The target was a carbohydrate-binding protein from Lactobacillales, or possibly one domain of it: MPTKLALKQASKKGVDLTWTKNSSKNQVSYYTVYRDGVAIGTSKTASVTDENVSGNTTYQYQISAINSIGESEKTEVLVVEVPVGEPEPEYPEWVINHAYNAGDFVSYKENIYKCIQPHESNEGWAPDLAPTLWELVVE

The starting design was a 65-residue minibinder: SYEAEARSIKDEEELRALMDYSLRMMFKYEENLGDEENARLYEKYMKEAVILGSILAERRRAREQ

Structure prediction before any mutation:
Amino acid sequence: MPTKLALKQASKKGVDLTWTKNSSKNQVSYYTVYRDGVAIGTSKTASVTDENVSGNTTYQYQISAINSIGESEKTEVLVVEVPVGEPEPEYPEWVINHAYNAGDFVSYKENIYKCIQPHESNEGWAPDLAPTLWELVVE
Amino acid sequence: SYEAEARSIKDEEELRALMDYSLRMMFKYEENLGDEENARLYEKYMKEAVILGSILAERRRAREQ
């Protein structure tokens, strides 16, 4: 029987779940994933991603193990609240000591910037301090 | 020292303009670092831009506290 069903992460892109594998002596053929009491899929490993989720929605997950003898008891219910979520940035967060090229995009303090001059970054040349190096992208 | 003089500037718009100038000059001379004078000027303006940026970042951190 699987144990310790846990949330790895949740977003509007998907819910990642993990659990503890059964004893190696009782080979598991696969695990069945339940969402709100309904089987939604299977996994051969002790993890799964459910991509069919919506933001601002709460789901109840359970897992069971399947072997040649049958299905185990389901885990306790894991309640997962999928957040509305802010839009994910299309671009990596700005970092120091990184070589940027013209045309590179970064996110920084909730804004998007485009590199306009190749350079290696440092703390003092942050995008909001260095308009010579970075152009604020206005939607 | 350059840093001491830069720190005496209270007007942050002036500091940003100086940093902008130093960055523009740094990139101008970066185009031919094989020339000894260009390499010297590149390093000079790079150091100045780093100092000015450091001061601006420091003052921003202080305002955010």

The site consisted mostly of target loops, with W125 as its most contacted residue. Binder helices 2 and 3 surrounded this tryptophan with L23, M26, A49 and V50. Helix 2 also met target Q117, L129, A130, T132 and L133, while R60, R61 and E64 on helix 3 formed salt bridges with target D128, E123 and K109, respectively. Below, residues numbered above 100 belong to the target, and the rest to the binder unless stated otherwise. All structures and effects on binding were computed, not measured.

For the D20Q and E30R mutant, the predicted affinity improved. Both positions lie on helix 2. D20 had made a hydrogen bond to T132; the longer, neutral glutamine kept it, bonded to the backbone of L129 and T132, and lay against A130 and P131. E30 had lacked a steady partner, whereas arginine formed hydrogen bonds to Q117 and the backbone of P118. Either mutation could have helped by satisfying exposed polar groups, and both were carried forward.

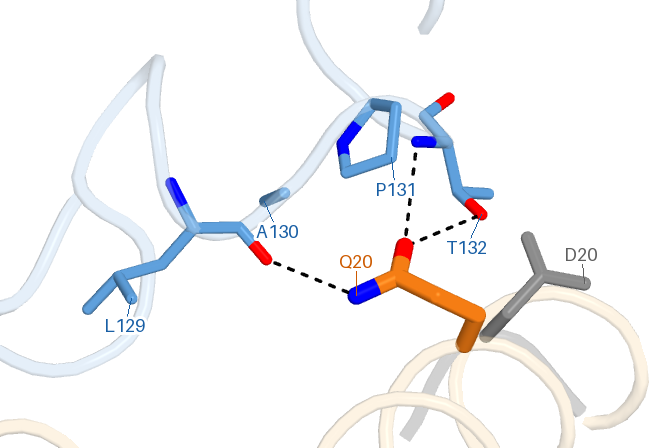
D20Q beside target L129, A130, P131 and T132, with the old side chain gray, the new one orange and target residues blue. Only one of the repeated predictions is pictured each time, with dashes for its possible hydrogen bonds; a bond that most other predictions lack is treated as absent in the text.

Modelled affinity for the target rose after M46Y and V50R on helix 3. M46 had only grazed W125, but tyrosine rested against it. Arginine at 50 preserved the valine's contact with W125 and also reached N122. An aromatic ring and a long side chain plausibly covered the tryptophan more fully. This mutant became the best design so far.

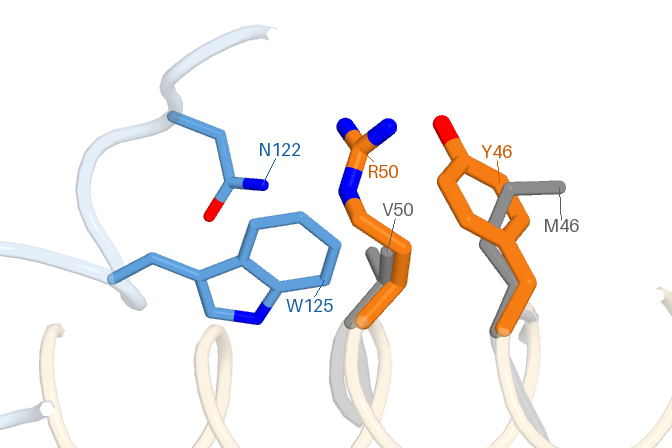
V50R and M46Y with target N122 and W125.

The computed effect of R50M and R60M on binding was strongly unfavorable. Methionine at 50 still touched N122 and W125. At 60 it retained the contact with L129 but gave up the salt bridge to D128 and the hydrogen bond to Y108. Those polar losses were the likelier cause, and neither mutation was kept.

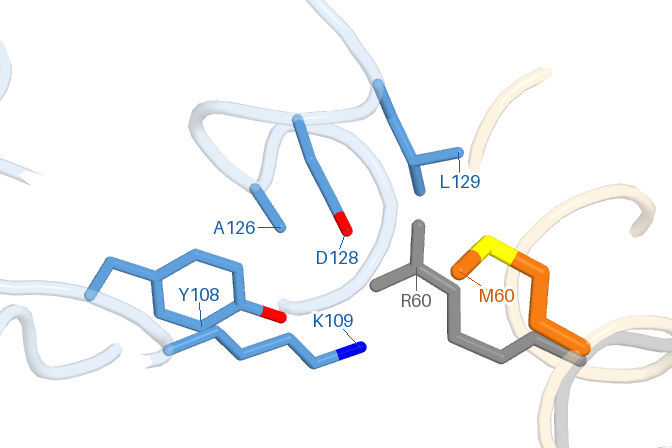
R60M with target Y108, K109, A126, D128 and L129.

When R30P and R50I were applied, binding was expected to weaken. Proline lost the hydrogen bonds to Q117 and P118 and, lacking a backbone NH, may have strained helix 2. Isoleucine stayed on W125 but no longer reached N122. The pair was dropped.

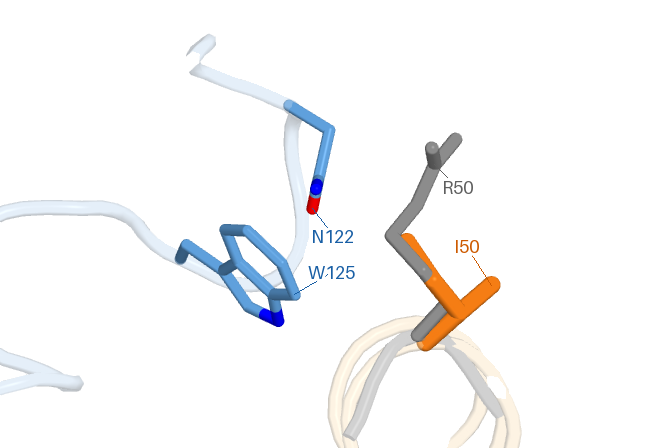
R50I with target N122 and W125.

With R24H and Y46F, predicted binding weakened. Histidine at 24 skimmed T132 as arginine had, and phenylalanine at 46 lay against W125 as tyrosine had. The contacts did not explain the decline, which could reflect the loss of either the charge or the hydroxyl. R24 and Y46 stayed.

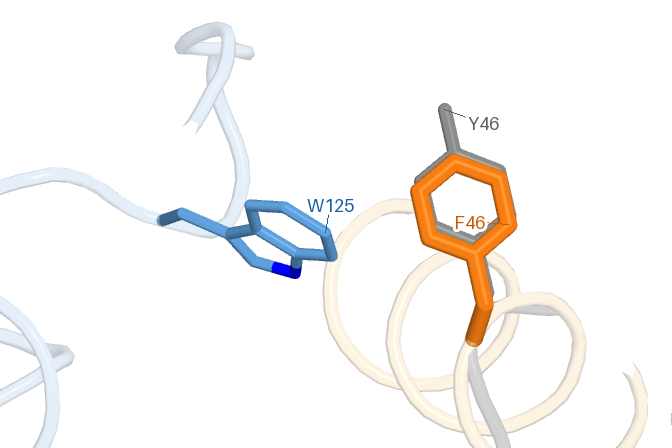
Y46F next to target W125.

For the A57G and R61W mutant, the computed affinity fell sharply. Both original residues had faced E123 from helix 3, with R61 forming a salt bridge. The mutant could not be placed reliably on the target and was discarded. Tryptophan cannot supply the positive charge, and glycine tends to loosen a helix, so either may have contributed.

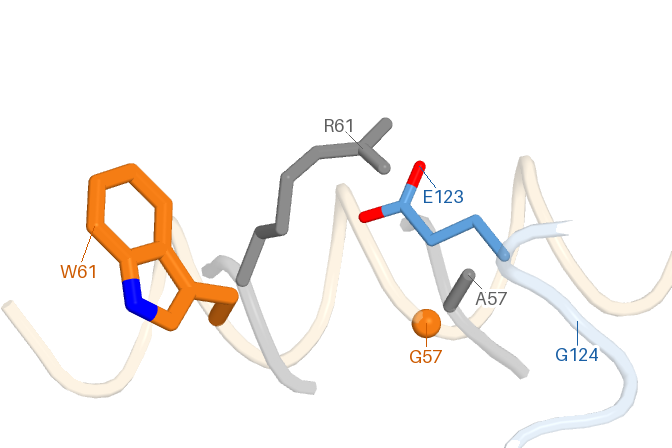
R61W and A57G laid onto the earlier design's pose, with target E123 and G124.

Predicted affinity for the target was greatly reduced after M19K and A57K. M19 had nestled against W125 and L129, and A57 against E123. No trustworthy complex emerged, and the pair was not kept. A lysine at 57 might seem to suit the nearby glutamate, but a charge among the hydrophobic neighbours of position 19 may have been costly.

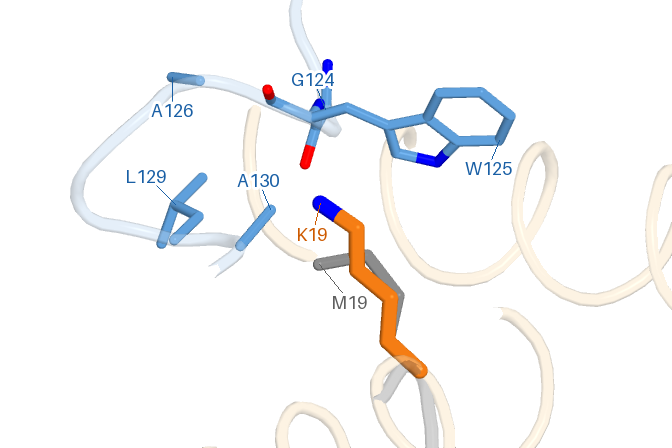
M19K overlaid on the earlier design's pose, with target G124, W125, A126, L129 and A130.

The modelled effect of L23I and S54N on binding was highly unfavorable. L23 had touched W125, T132 and L133; isoleucine lost T132, as did the neighbouring F27, although Q20 gained packing there. Position 54 only brushed G124 before and after. Moving the branch point of residue 23 toward the backbone may have spoiled a close fit, though the contact changes were modest for so large a drop. Neither mutation was retained.

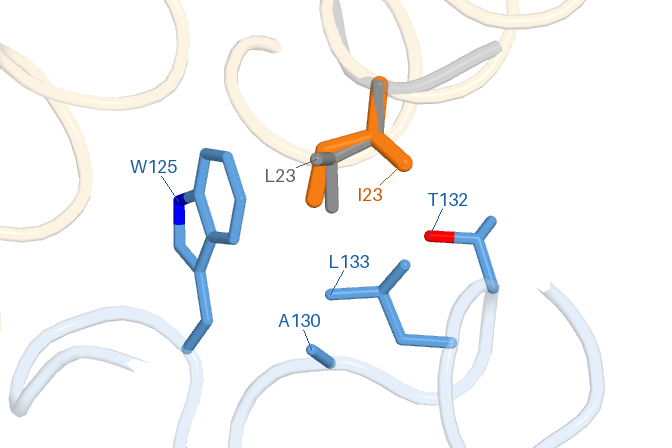
L23I with target W125, A130, T132 and L133.

When R30L and G53A were introduced, binding was predicted to weaken greatly. The mutant had no dependable bound position and was set aside. Leucine's side chain cannot replace the hydrogen bonds from R30 to Q117 and P118. G53 had been in faint contact with G124 and W125, where even an added methyl group might crowd the target loop.

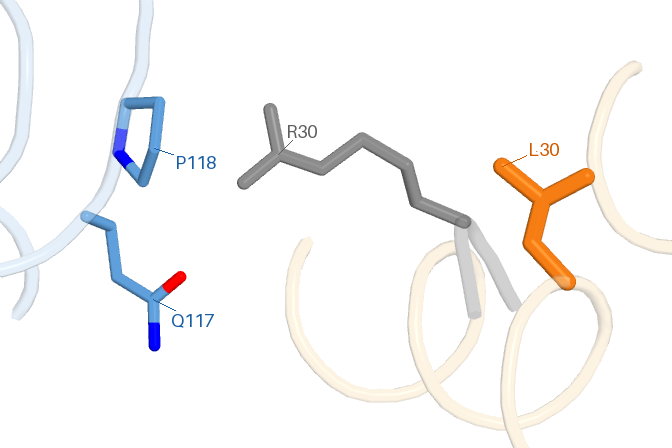
R30L laid onto the earlier design's pose, with target Q117 and P118.

With M19L and F27L, modelled binding improved greatly. Leucine at 19 only grazed G124, W125 and L129, where methionine had packed against the latter two. Leucine at 27 kept Q117 but lost the phenylalanine's contacts with T132 and L133. Elsewhere, R16 gained a hydrogen bond to the backbone of D128 and L56 regained a contact with L129, while R30 lost its bond to Q117. The sparser local contacts did not explain the gain, although the more compact side chains may have let the helices settle better. This became the best design so far.

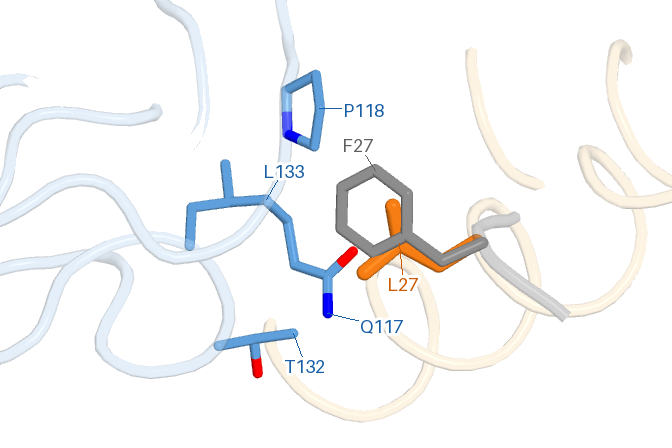
F27L with target Q117, P118, T132 and L133.

For the L19P and R60N mutant, the predicted affinity declined steeply. No reliable binding mode was found, and the pair was rejected. Proline probably disturbed helix 2, while the short, neutral asparagine was unlikely to reproduce the links from R60 to Y108, D128 and L129.

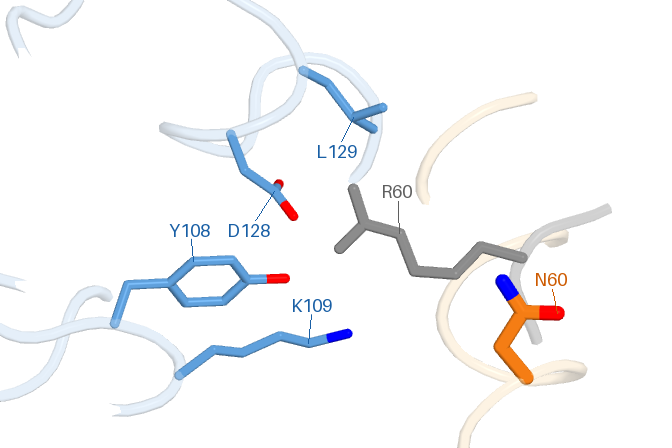
R60N overlaid on the earlier design's pose, with target Y108, K109, D128 and L129.

Computed affinity for the target was much lower after R24L and A49Y. R24 had made only glancing contact with T132, but A49 had sat against W125 and hydrogen-bonded to it through the binder backbone. So close an approach probably left no room for a tyrosine ring. The mutant's placement was uncertain, and it was not carried forward.

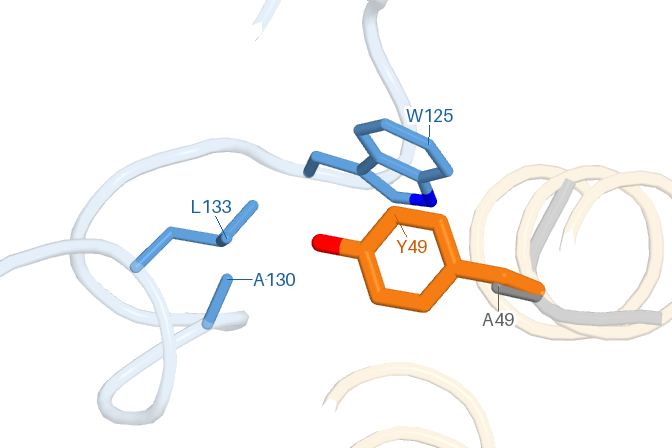
A49Y laid onto the earlier design's pose, with target W125, A130 and L133.

The predicted effect of L23R and E64R on binding was severely unfavorable. In the earlier arrangement, arginine at 23 would bring a charge into the largely nonpolar patch of W125, T132 and L133, and arginine at 64 would turn the salt bridge with K109 into a meeting of like charges. Both explanations remained inferences, since no credible complex was obtained. The best design so far stood.

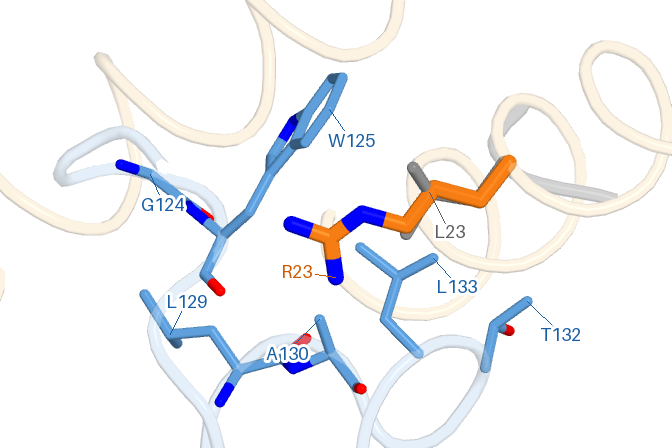
L23R overlaid on the earlier design's pose, with target G124, W125, L129, A130, T132 and L133.

When Y46V and R61F were applied, the hold on the target was expected to weaken substantially. Neither new residue found a steady partner, so the packing of Y46 against W125 and the salt bridge from R61 to E123 both disappeared. The binder shifted, and A57 also left E123. Helix 3 had apparently lost anchoring, and the mutant was dropped.

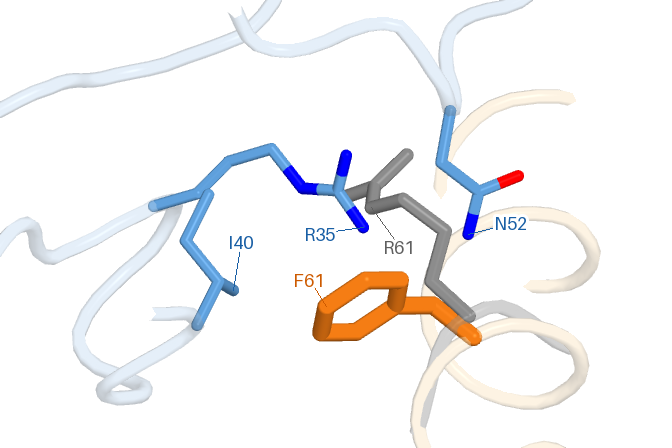
R61F, with the old binder laid onto the new pose and target residues R35, I40 and N52 drawn.

With Q20H and L27A, computed binding became far weaker. Histidine still lay against P131 but made none of the glutamine's hydrogen bonds to L129 and T132. Alanine at 27 kept the contact with Q117. L23 and R24 picked up contacts, while L56 lost L129. The missing bonds at 20 were a plausible cause, though the smaller side chain at 27 may also have mattered. Neither mutation was kept.

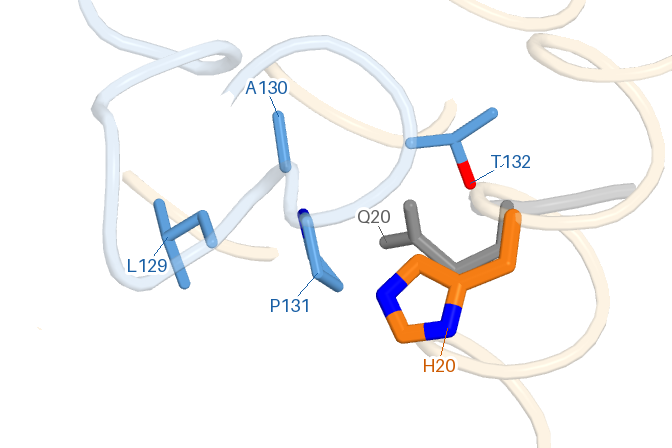
Q20H with target L129, A130, P131 and T132.

For the Q20V and L23Y mutant, the modelled affinity dropped heavily. Its position on the target was unresolved, and it was discarded. Valine has no polar group to replace the glutamine's bonds to L129 and T132, and tyrosine may have been too large for the leucine's place among W125, T132 and L133.

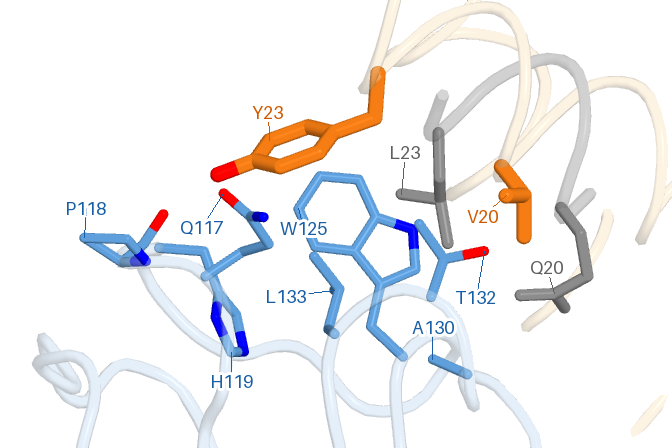
Q20V and L23Y laid onto the earlier design's pose, with target Q117, P118, H119, W125, A130, T132 and L133.

Expected affinity for the target was sharply reduced after S54R and R60W. Tryptophan could not sustain the salt bridge from R60 to D128, and arginine added bulk where S54 had lightly touched G124. Without a dependable model of the complex, either remained a possible cause. The pair was not adopted.

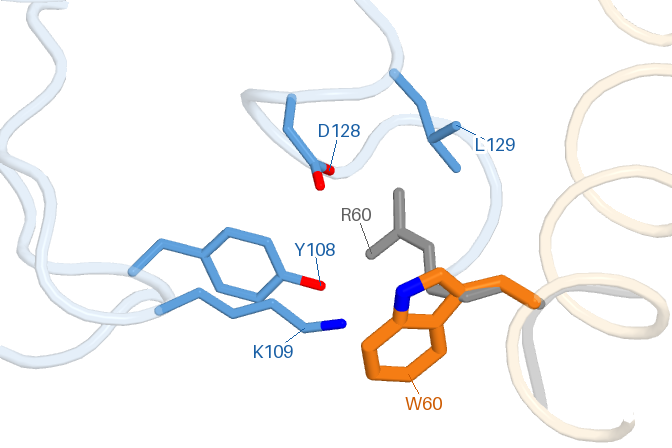
R60W overlaid on the earlier design's pose, with target Y108, K109, D128 and L129.

The computed effect of Y46M and G53S on binding was strongly unfavorable. Methionine removed the ring that had rested on W125, and serine added a side chain where glycine had just reached G124. As with the mutant containing G53A, no reliable placement emerged, consistent with a lack of space at 53. The mutant was rejected.

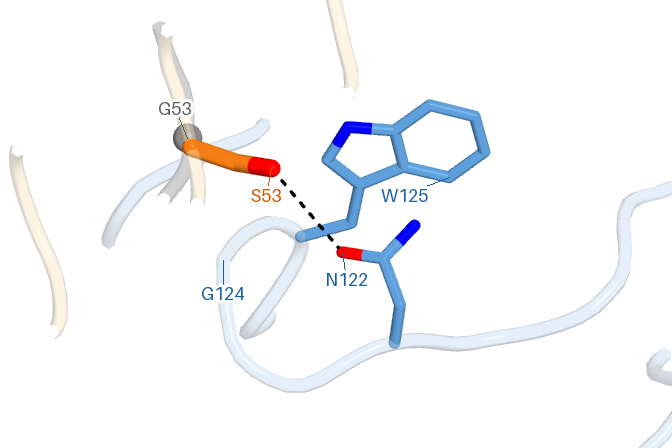
G53S with target N122, G124 and W125.

The best design overall carried M19L, D20Q, F27L, E30R, M46Y and V50R. It was predicted to bind far better than the starting design, and its interface was modelled with confidence.

Its sequence was: SYEAEARSIKDEEELRALLQYSLRMMLKYRENLGDEENARLYEKYYKEARILGSILAERRRAREQ

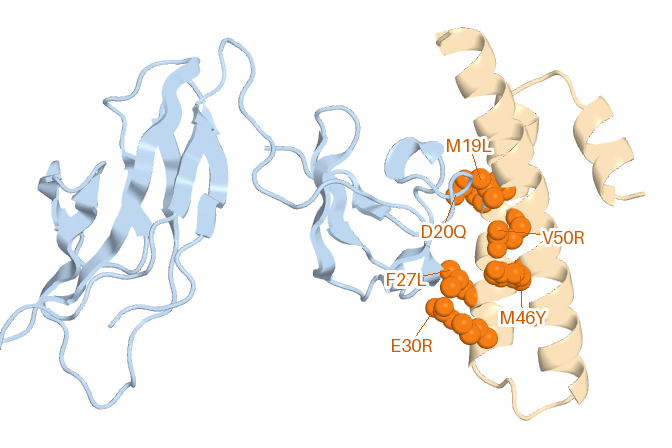
The whole final complex, with the target pale blue, the binder pale orange and side chains that differ from the start as orange spheres.

The predictions favored a binder that enclosed target W125 without crowding it: leucine at 23, methionine at 26, tyrosine at 46 and arginine at 50, with small residues at 49 and 53. Leucines at 19 and 27 were together much preferred to methionine and phenylalanine. Around this core, the favored polar residues were glutamine at 20 for hydrogen bonds to L129 and T132, arginines at 16 and 30 for the target backbone, and R60, R61 and E64 to complement D128, E123 and K109.

The predictions argued against charges at 19 or 23, other shapes at 23, added bulk at 49 or 53, proline in helix 2, and removing the arginines at 60 or 61. Since mutations always came in pairs, and positions 16 and 26 were never varied, each preference at a single position remained an inference.